User: The target is the ACT domain-containing protein from Abyssisolibacter fermentans: MQKTIKAQLKNGLDSLVRVTNILRKKEFNIKDISMTSTSNRCCSDLIITIYENEGLGVKQVINQMEKIIDIYEIREVN

The starting nanobody, numbered sequentially along its chain, is: QVQLVETGGGLVQPGGSLRLSCTASGFEFDKHKMTWYRQAPGKQRELVAVILHDGSSTNYTDSVRGRFTISRDNTKNMVYLQMNSLKPEDTAVYYCNVVSNPSWGQGTQVTVSS

Co-folded model of the target and the binder:
């Protein structure tokens, strides 16, 4: 099952490194990751698509991302 | 259901101070980081400040760093924004929110005018 998460990143590249490192360490099965600069120059749009496994789903990704200070407006996209 | 109530706004002269409060309910407040945003007329809502669930780390947008302080009281489910050295460009409606919540409260108006 594929699930997609959106968020806003402050300090885009640095925050992206922190997110991807956690996803790698926790062994999430990632289909796509994209970060796109916004016209707001201070923030970037993050989109992550994962393949859900038992115990490695969208809720767990959101819980990990909440621990990173510069990630905002984290949500699952339907 | 998540509810967020912002208070403490008002009219203040440049150089003045205000303290905003946010009362939160309907979620496990002490498990989530909290944010303040603001929206000036005709502009997009922008991040102002963020604080981790336990208060151990904070961050700010550059235009308010050194002037604003975010804090929280997990025993009262409250988030605060102490705003010092206010400038006319700080004029906006201020909102608090929790990560993953698509709904916004009414906000509290801050007007900095001589």

Reply: Every structure and binding outcome here is a prediction, and none has been measured.

User: The first step mutates the nanobody with Leu52Ile. Does this variant outperform the starting sequence?

Reply: No, it is predicted to underperform. Leu52, in CDR2, rests against target Ile69, and with isoleucine there is no reliable binding pose. Both side chains are hydrophobic and equally large, so the position of the branch may matter. The starting sequence remains the parent sequence.

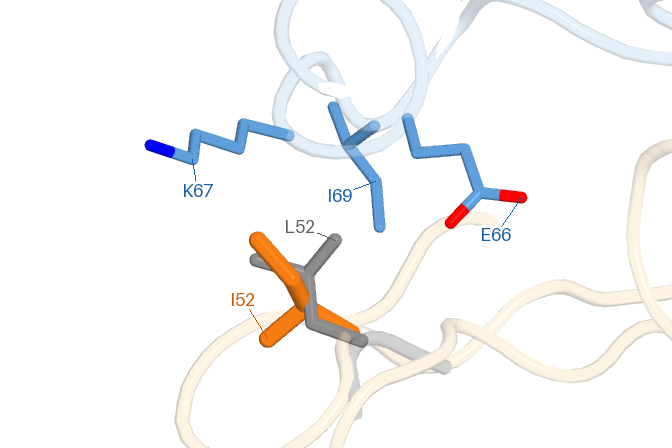
Leu52Ile is shown near target Glu66, Lys67 and Ile69, with the old side chain gray, the new one orange and target residues blue. Each close-up shows one of several predicted models, with close polar atoms joined by dashes; only those that persist from model to model count as bonds in the text.

User: Should I prioritize Lys31Asp/Ser57Val/Val99Tyr when choosing which binders to make?

Reply: No, deprioritize it; predicted binding falls. In the parent sequence, CDR3 Val99 sits against target Glu66 and Ile74, while binder Lys31 and Ser57 only graze the target. The variant has no convincing pose. Tyrosine may be too bulky for valine's place, though this step cannot separate the mutations.

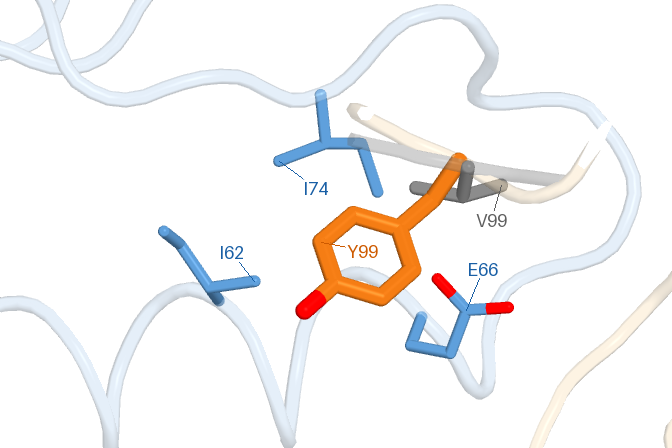
Val99Tyr is shown with target Ile62, Glu66 and Ile74.

User: Does Lys33Ser/Ser57Pro/Thr58Asn reduce binding?

Reply: Yes, it sharply reduces predicted binding. CDR1 Lys33 lies along target Glu66 and hydrogen-bonds to the backbone of target Ile68 and Ile71, whereas binder Ser57 and Thr58 merely brush target Ile69. The variant cannot be placed reliably. Serine probably lacks the reach for lysine's bonds, and proline could also distort CDR2.

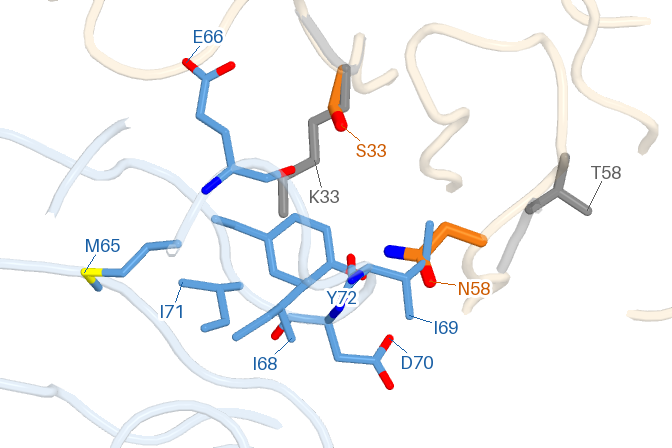
Lys33Ser and Thr58Asn are overlaid on the parent pose near target Glu66, Ile68, Ile69 and Ile71.

User: True or false: Val50Leu would outperform the parent sequence.

Reply: True, it is predicted to outperform it, and it becomes the parent sequence. Like valine, leucine at this CDR2 position contacts target Ile69 and Tyr72. Elsewhere, binder Tyr37 gains contact with target Tyr72 and a hydrogen bond to target Glu73, while binder Thr35 loses its contact with that tyrosine. The longer hydrophobic side chain may seat the nanobody more favorably on the same patch.

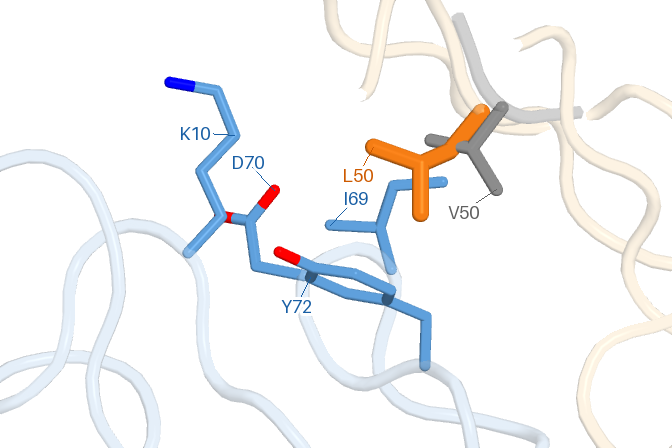
Val50Leu is shown with target Lys10, Ile69, Asp70 and Tyr72.

User: Is Leu52Ile predicted to be an improvement on this new parent sequence?

Reply: No, it is a predicted step backward, so Leu52 stays. Either side chain lies against target Lys67 and Ile69, so the contacts do not explain the loss. Still, leucine is preferred in both backgrounds.

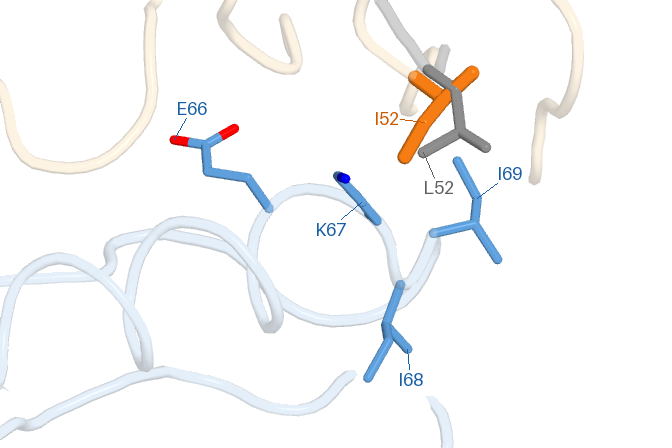
Leu52Ile is shown with target Glu66, Lys67, Ile68 and Ile69.

User: Is it correct to say that Lys31Arg/His32Ser/Leu50Pro outperforms the parent sequence?

Reply: Incorrect; it is predicted to underperform by a wide margin. CDR1 His32 hydrogen-bonds to target Glu66, which binder Lys31 hardly reaches, and binder Leu50 covers target Ile69 and Tyr72. No dependable pose emerges after the mutations. Serine may be too short to keep the bond, while proline offers less hydrophobic surface and could disrupt the nanobody's strand.

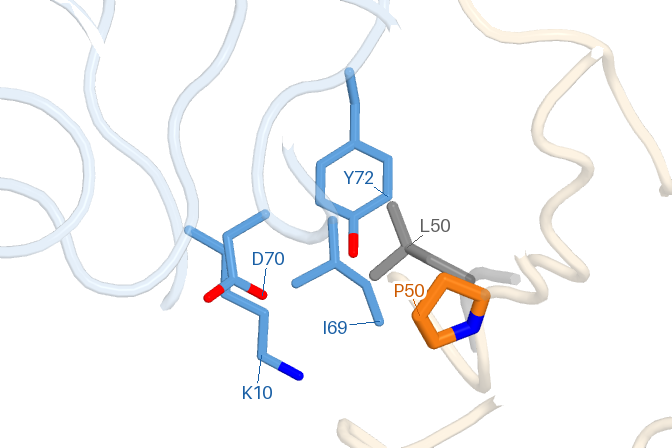
Leu50Pro is shown with target Lys10, Ile69, Asp70 and Tyr72.

User: Should I prioritize Ser100Ala?

Reply: There is no particular reason to; predicted binding is about the same. CDR3 Ser100 only skims target Ile74, while alanine forms a backbone-to-backbone hydrogen bond with it. That bond needs no particular side chain, and the result suggests the serine hydroxyl adds little. The parent sequence is unchanged.

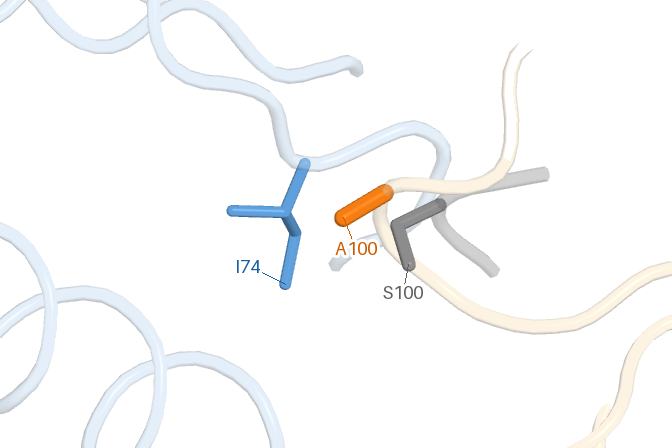
Ser100Ala is shown with target Ile74.

User: Does Lys33Gln/Leu50Val/Val99Thr reduce binding?

Reply: Yes, modelled binding drops steeply. Binder Gln33 bonds to target Glu66 and Ile71 but loses lysine's bond to the target Ile68 backbone. Binder Val50 keeps target Ile69 but loses Tyr72. Binder Thr99 gains a hydrogen bond to target Glu66, yet gives up valine's contact with target Tyr72 and backbone bond to Ile74. The bond from binder Tyr37 to target Glu73 also disappears. The cost may be spread across these losses.

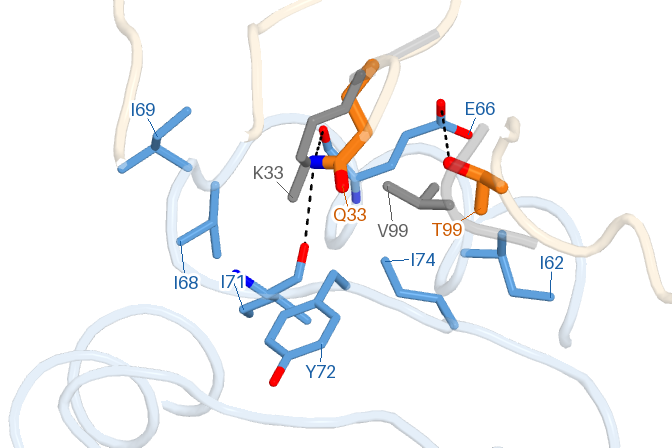
Lys33Gln and Val99Thr are shown with target Glu66, Ile68, Ile71, Tyr72 and Ile74.

User: True or false: Lys33Phe/Leu50Met/Asn59Arg would outperform the parent sequence.

Reply: False, it is expected to fall far behind, with no trustworthy pose. Phenylalanine cannot supply the side-chain hydrogen bonds that binder Lys33 donates to the target backbone. CDR2 Asn59 touches target Lys10 and bonds to target Asp70, so arginine there might be repelled by the lysine. Methionine may also fit target Ile69 and Tyr72 differently from leucine. No single cause is isolated.

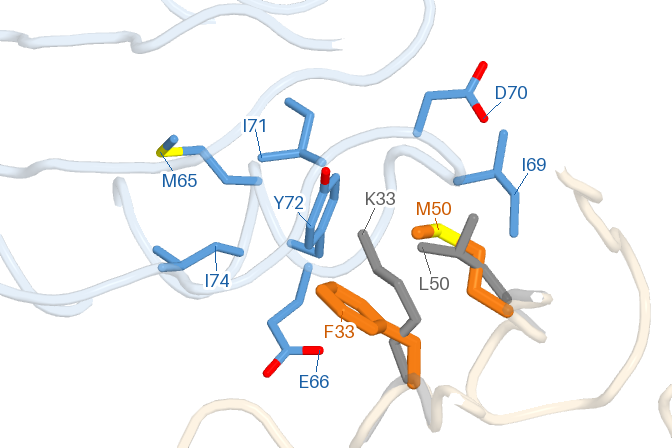
Lys33Phe and Leu50Met are overlaid on the parent pose near target Glu66, Ile69, Ile71 and Tyr72.

User: Is Lys33Arg/Asn59Asp/Ser100Ala predicted to be an improvement?

Reply: Yes, it is a predicted improvement, and all three mutations enter the parent sequence. Binder Arg33 keeps lysine's contacts and adds a hydrogen bond to the target Glu66 backbone. Binder Asp59 gives up the bond to target Asp70 but forms a salt bridge with target Lys10, touches Ile69 and bonds to Tyr72. Binder Ala100 meets target Ile62 and bonds to Ile74 through the backbone, while binder Tyr37 loses contact with target Tyr72.

Ser100Ala alone makes little difference, so arginine's broader hydrogen bonding and aspartate's complementary charge are plausible contributors, though their shares are unknown.

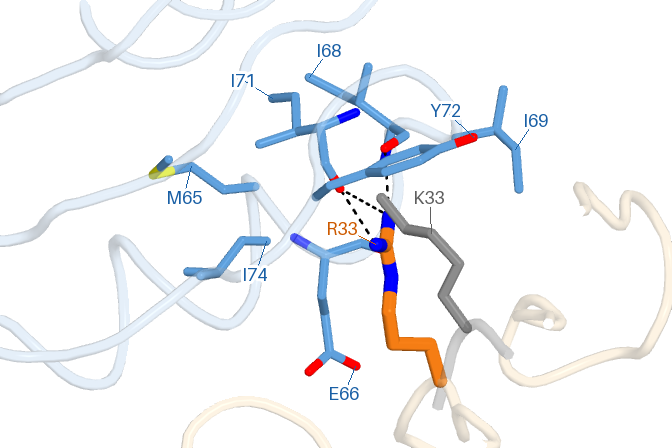
Lys33Arg is shown with target Met65, Glu66, Ile68 and Ile71.

User: Is it correct that His32Asn/Leu52Trp/Ser57Glu outperforms this parent sequence?

Reply: Incorrect; its predicted binding is much poorer. Binder His32 bonds to target Glu66, binder Leu52 lies against target Lys67 and Ile69, and binder Ser57 also touches that isoleucine. The variant finds no credible pose. Tryptophan may crowd the site, glutamate may put charge against a hydrophobic surface, and asparagine may not reproduce histidine's bond.

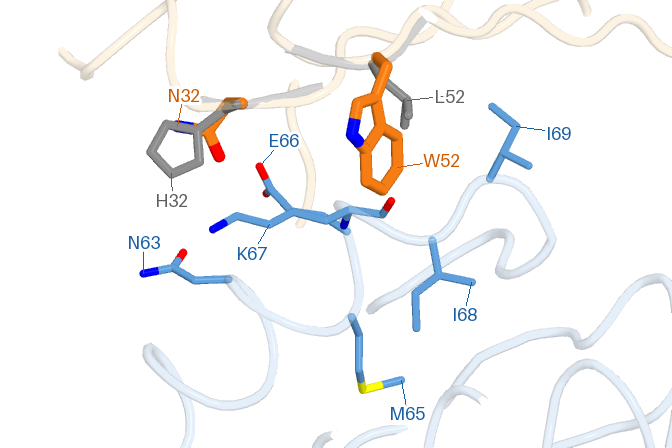
Leu52Trp and His32Asn are overlaid on the parent pose near target Glu66, Lys67 and Ile69.

User: Should I prioritize Arg33Ser?

Reply: No, deprioritize it; predicted binding falls a long way. Binder Arg33 reaches the backbone of target Glu66, Ile68 and Ile71, and with serine the pose becomes uncertain. This single mutation shows that the position matters, probably because backbone carbonyl oxygens suit a long, positively charged hydrogen-bond donor.

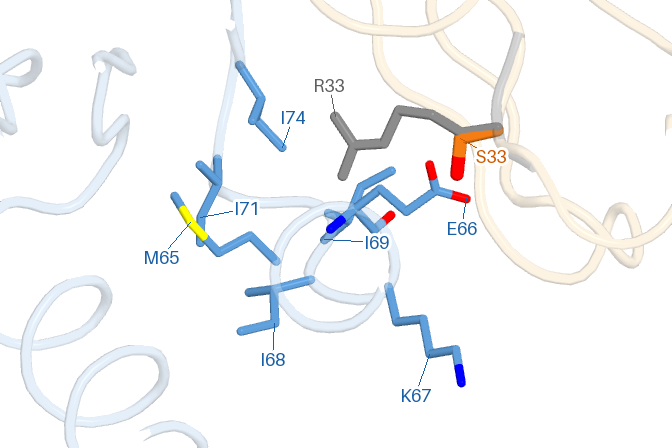
Arg33Ser is overlaid on the parent pose near target Glu66, Ile68 and Ile71.

User: Does Leu52Trp/Ser57Pro reduce binding?

Reply: Yes, it greatly reduces computed binding. Both original CDR2 residues contact target Ile69, with the leucine also meeting target Lys67, and the variant has no well-defined placement. A large ring or a constrained backbone could spoil this fit. Each mutation also appears in an earlier unfavorable combination, but neither is tested alone.

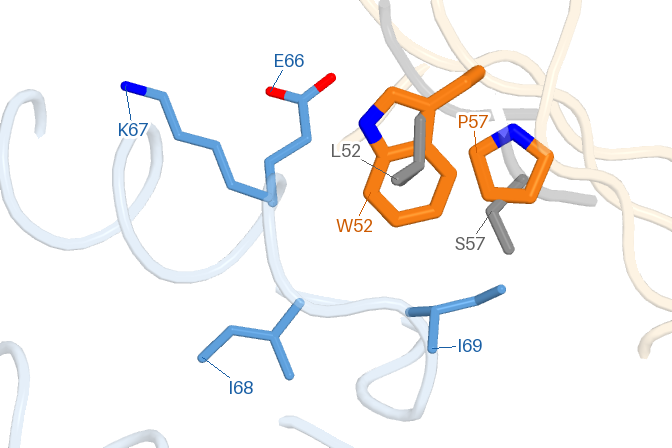
Leu52Trp and Ser57Pro are shown with target Glu66, Lys67, Ile68 and Ile69.

User: True or false: Val99Ala would outperform the parent sequence.

Reply: False, it is predicted to do far worse. Binder Val99 nestles against target Ile62, Glu66 and Ile74, whereas alanine scarcely reaches the latter two. Binder His32 also loses its packing against target Glu66, and the backbones of binder Arg33 and Ala100 lose their bonds to target Glu66 and Ile74, respectively. Valine's bulk appears to steady the neighboring contacts.

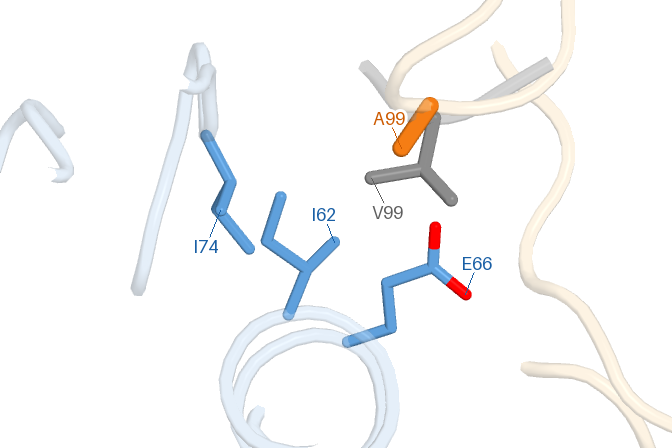
Val99Ala is shown with target Ile62, Glu66 and Ile74.

User: Is Leu50Ile/His53Ala predicted to improve on the parent sequence?

Reply: Yes, predicted binding improves, and both mutations are carried forward. Binder Ile50 contacts target Ile69 and Tyr72 just as leucine does, and CDR2 position 53 has no consistent target contact before or after. The contacts therefore leave the gain unexplained, and neither mutation can take the credit alone.

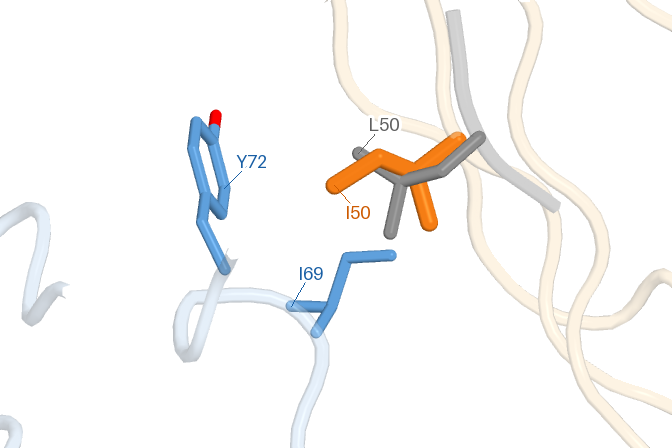
Leu50Ile is shown with target Ile69 and Tyr72.

User: Is it correct to say that Arg33Lys/Val99Lys outperforms the parent sequence?

Reply: Incorrect; it is predicted to underperform heavily. Binder Lys33 still bonds to the target backbone, at Met65, Ile68 and Ile71. Binder Lys99, however, loses valine's snug contact with target Glu66 and Ile74 and only grazes Glu73 and Ile74. Binder Tyr37 and Leu47 gain contacts, but His32 loses packing against target Glu66, binder Asp59 its bond to target Tyr72, and binder Ala100 its contact with target Ile62. A long, charged residue probably suits position 99 poorly, although losing arginine may contribute.

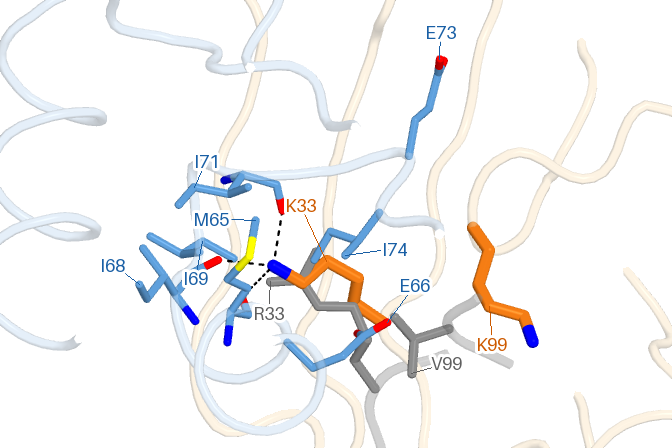
Arg33Lys and Val99Lys are shown with target Met65, Glu66, Ile68, Ile71, Glu73 and Ile74.

User: Which design comes out best?

Reply: The best carries Lys33Arg/Val50Ile/His53Ala/Asn59Asp/Ser100Ala. It is predicted to bind far better than the starting nanobody, with a confidently modelled interface. Its sequence is: QVQLVETGGGLVQPGGSLRLSCTASGFEFDKHRMTWYRQAPGKQRELVAIILADGSSTDYTDSVRGRFTISRDNTKNMVYLQMNSLKPEDTAVYYCNVVANPSWGQGTQVTVSS

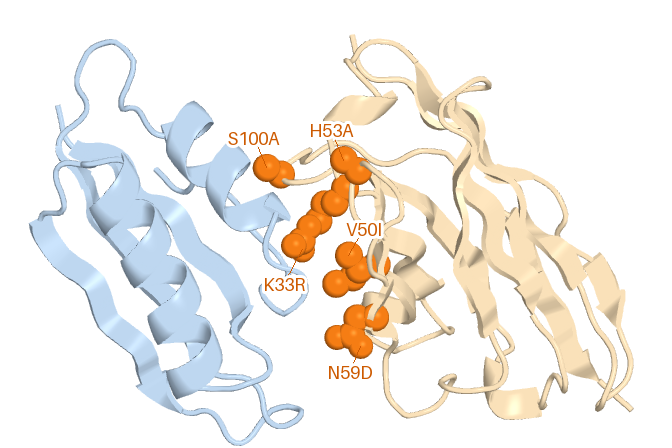
The final complex shows the target in pale blue and the binder in pale orange, with side chains that differ from the start as orange spheres.

User: What does this target want from a binder?

Reply: The predictions favor a long, positive hydrogen-bond donor at binder position 33, with arginine in the best design reaching the backbone of target Glu66, Ile68 and Ile71. Around it, they favor medium-sized hydrophobic residues: binder Val99 against target Glu66 and Ile74, isoleucine or leucine at 50 against target Ile69 and Tyr72, and binder Leu52 against target Lys67 and Ile69.

The favored design also pairs binder Asp59 with target Lys10, binder His32 with target Glu66, and the backbone of binder Ala100 with target Ile74, though no step shows a separate benefit for these.

The predictions argue most directly against serine at binder position 33, alanine at 99 and isoleucine at 52. With less certainty, because they occur only in combinations, they also disfavor glutamine or phenylalanine at 33, bulky or polar residues at 99, tryptophan at 52, arginine at 59, and proline at 50 or 57.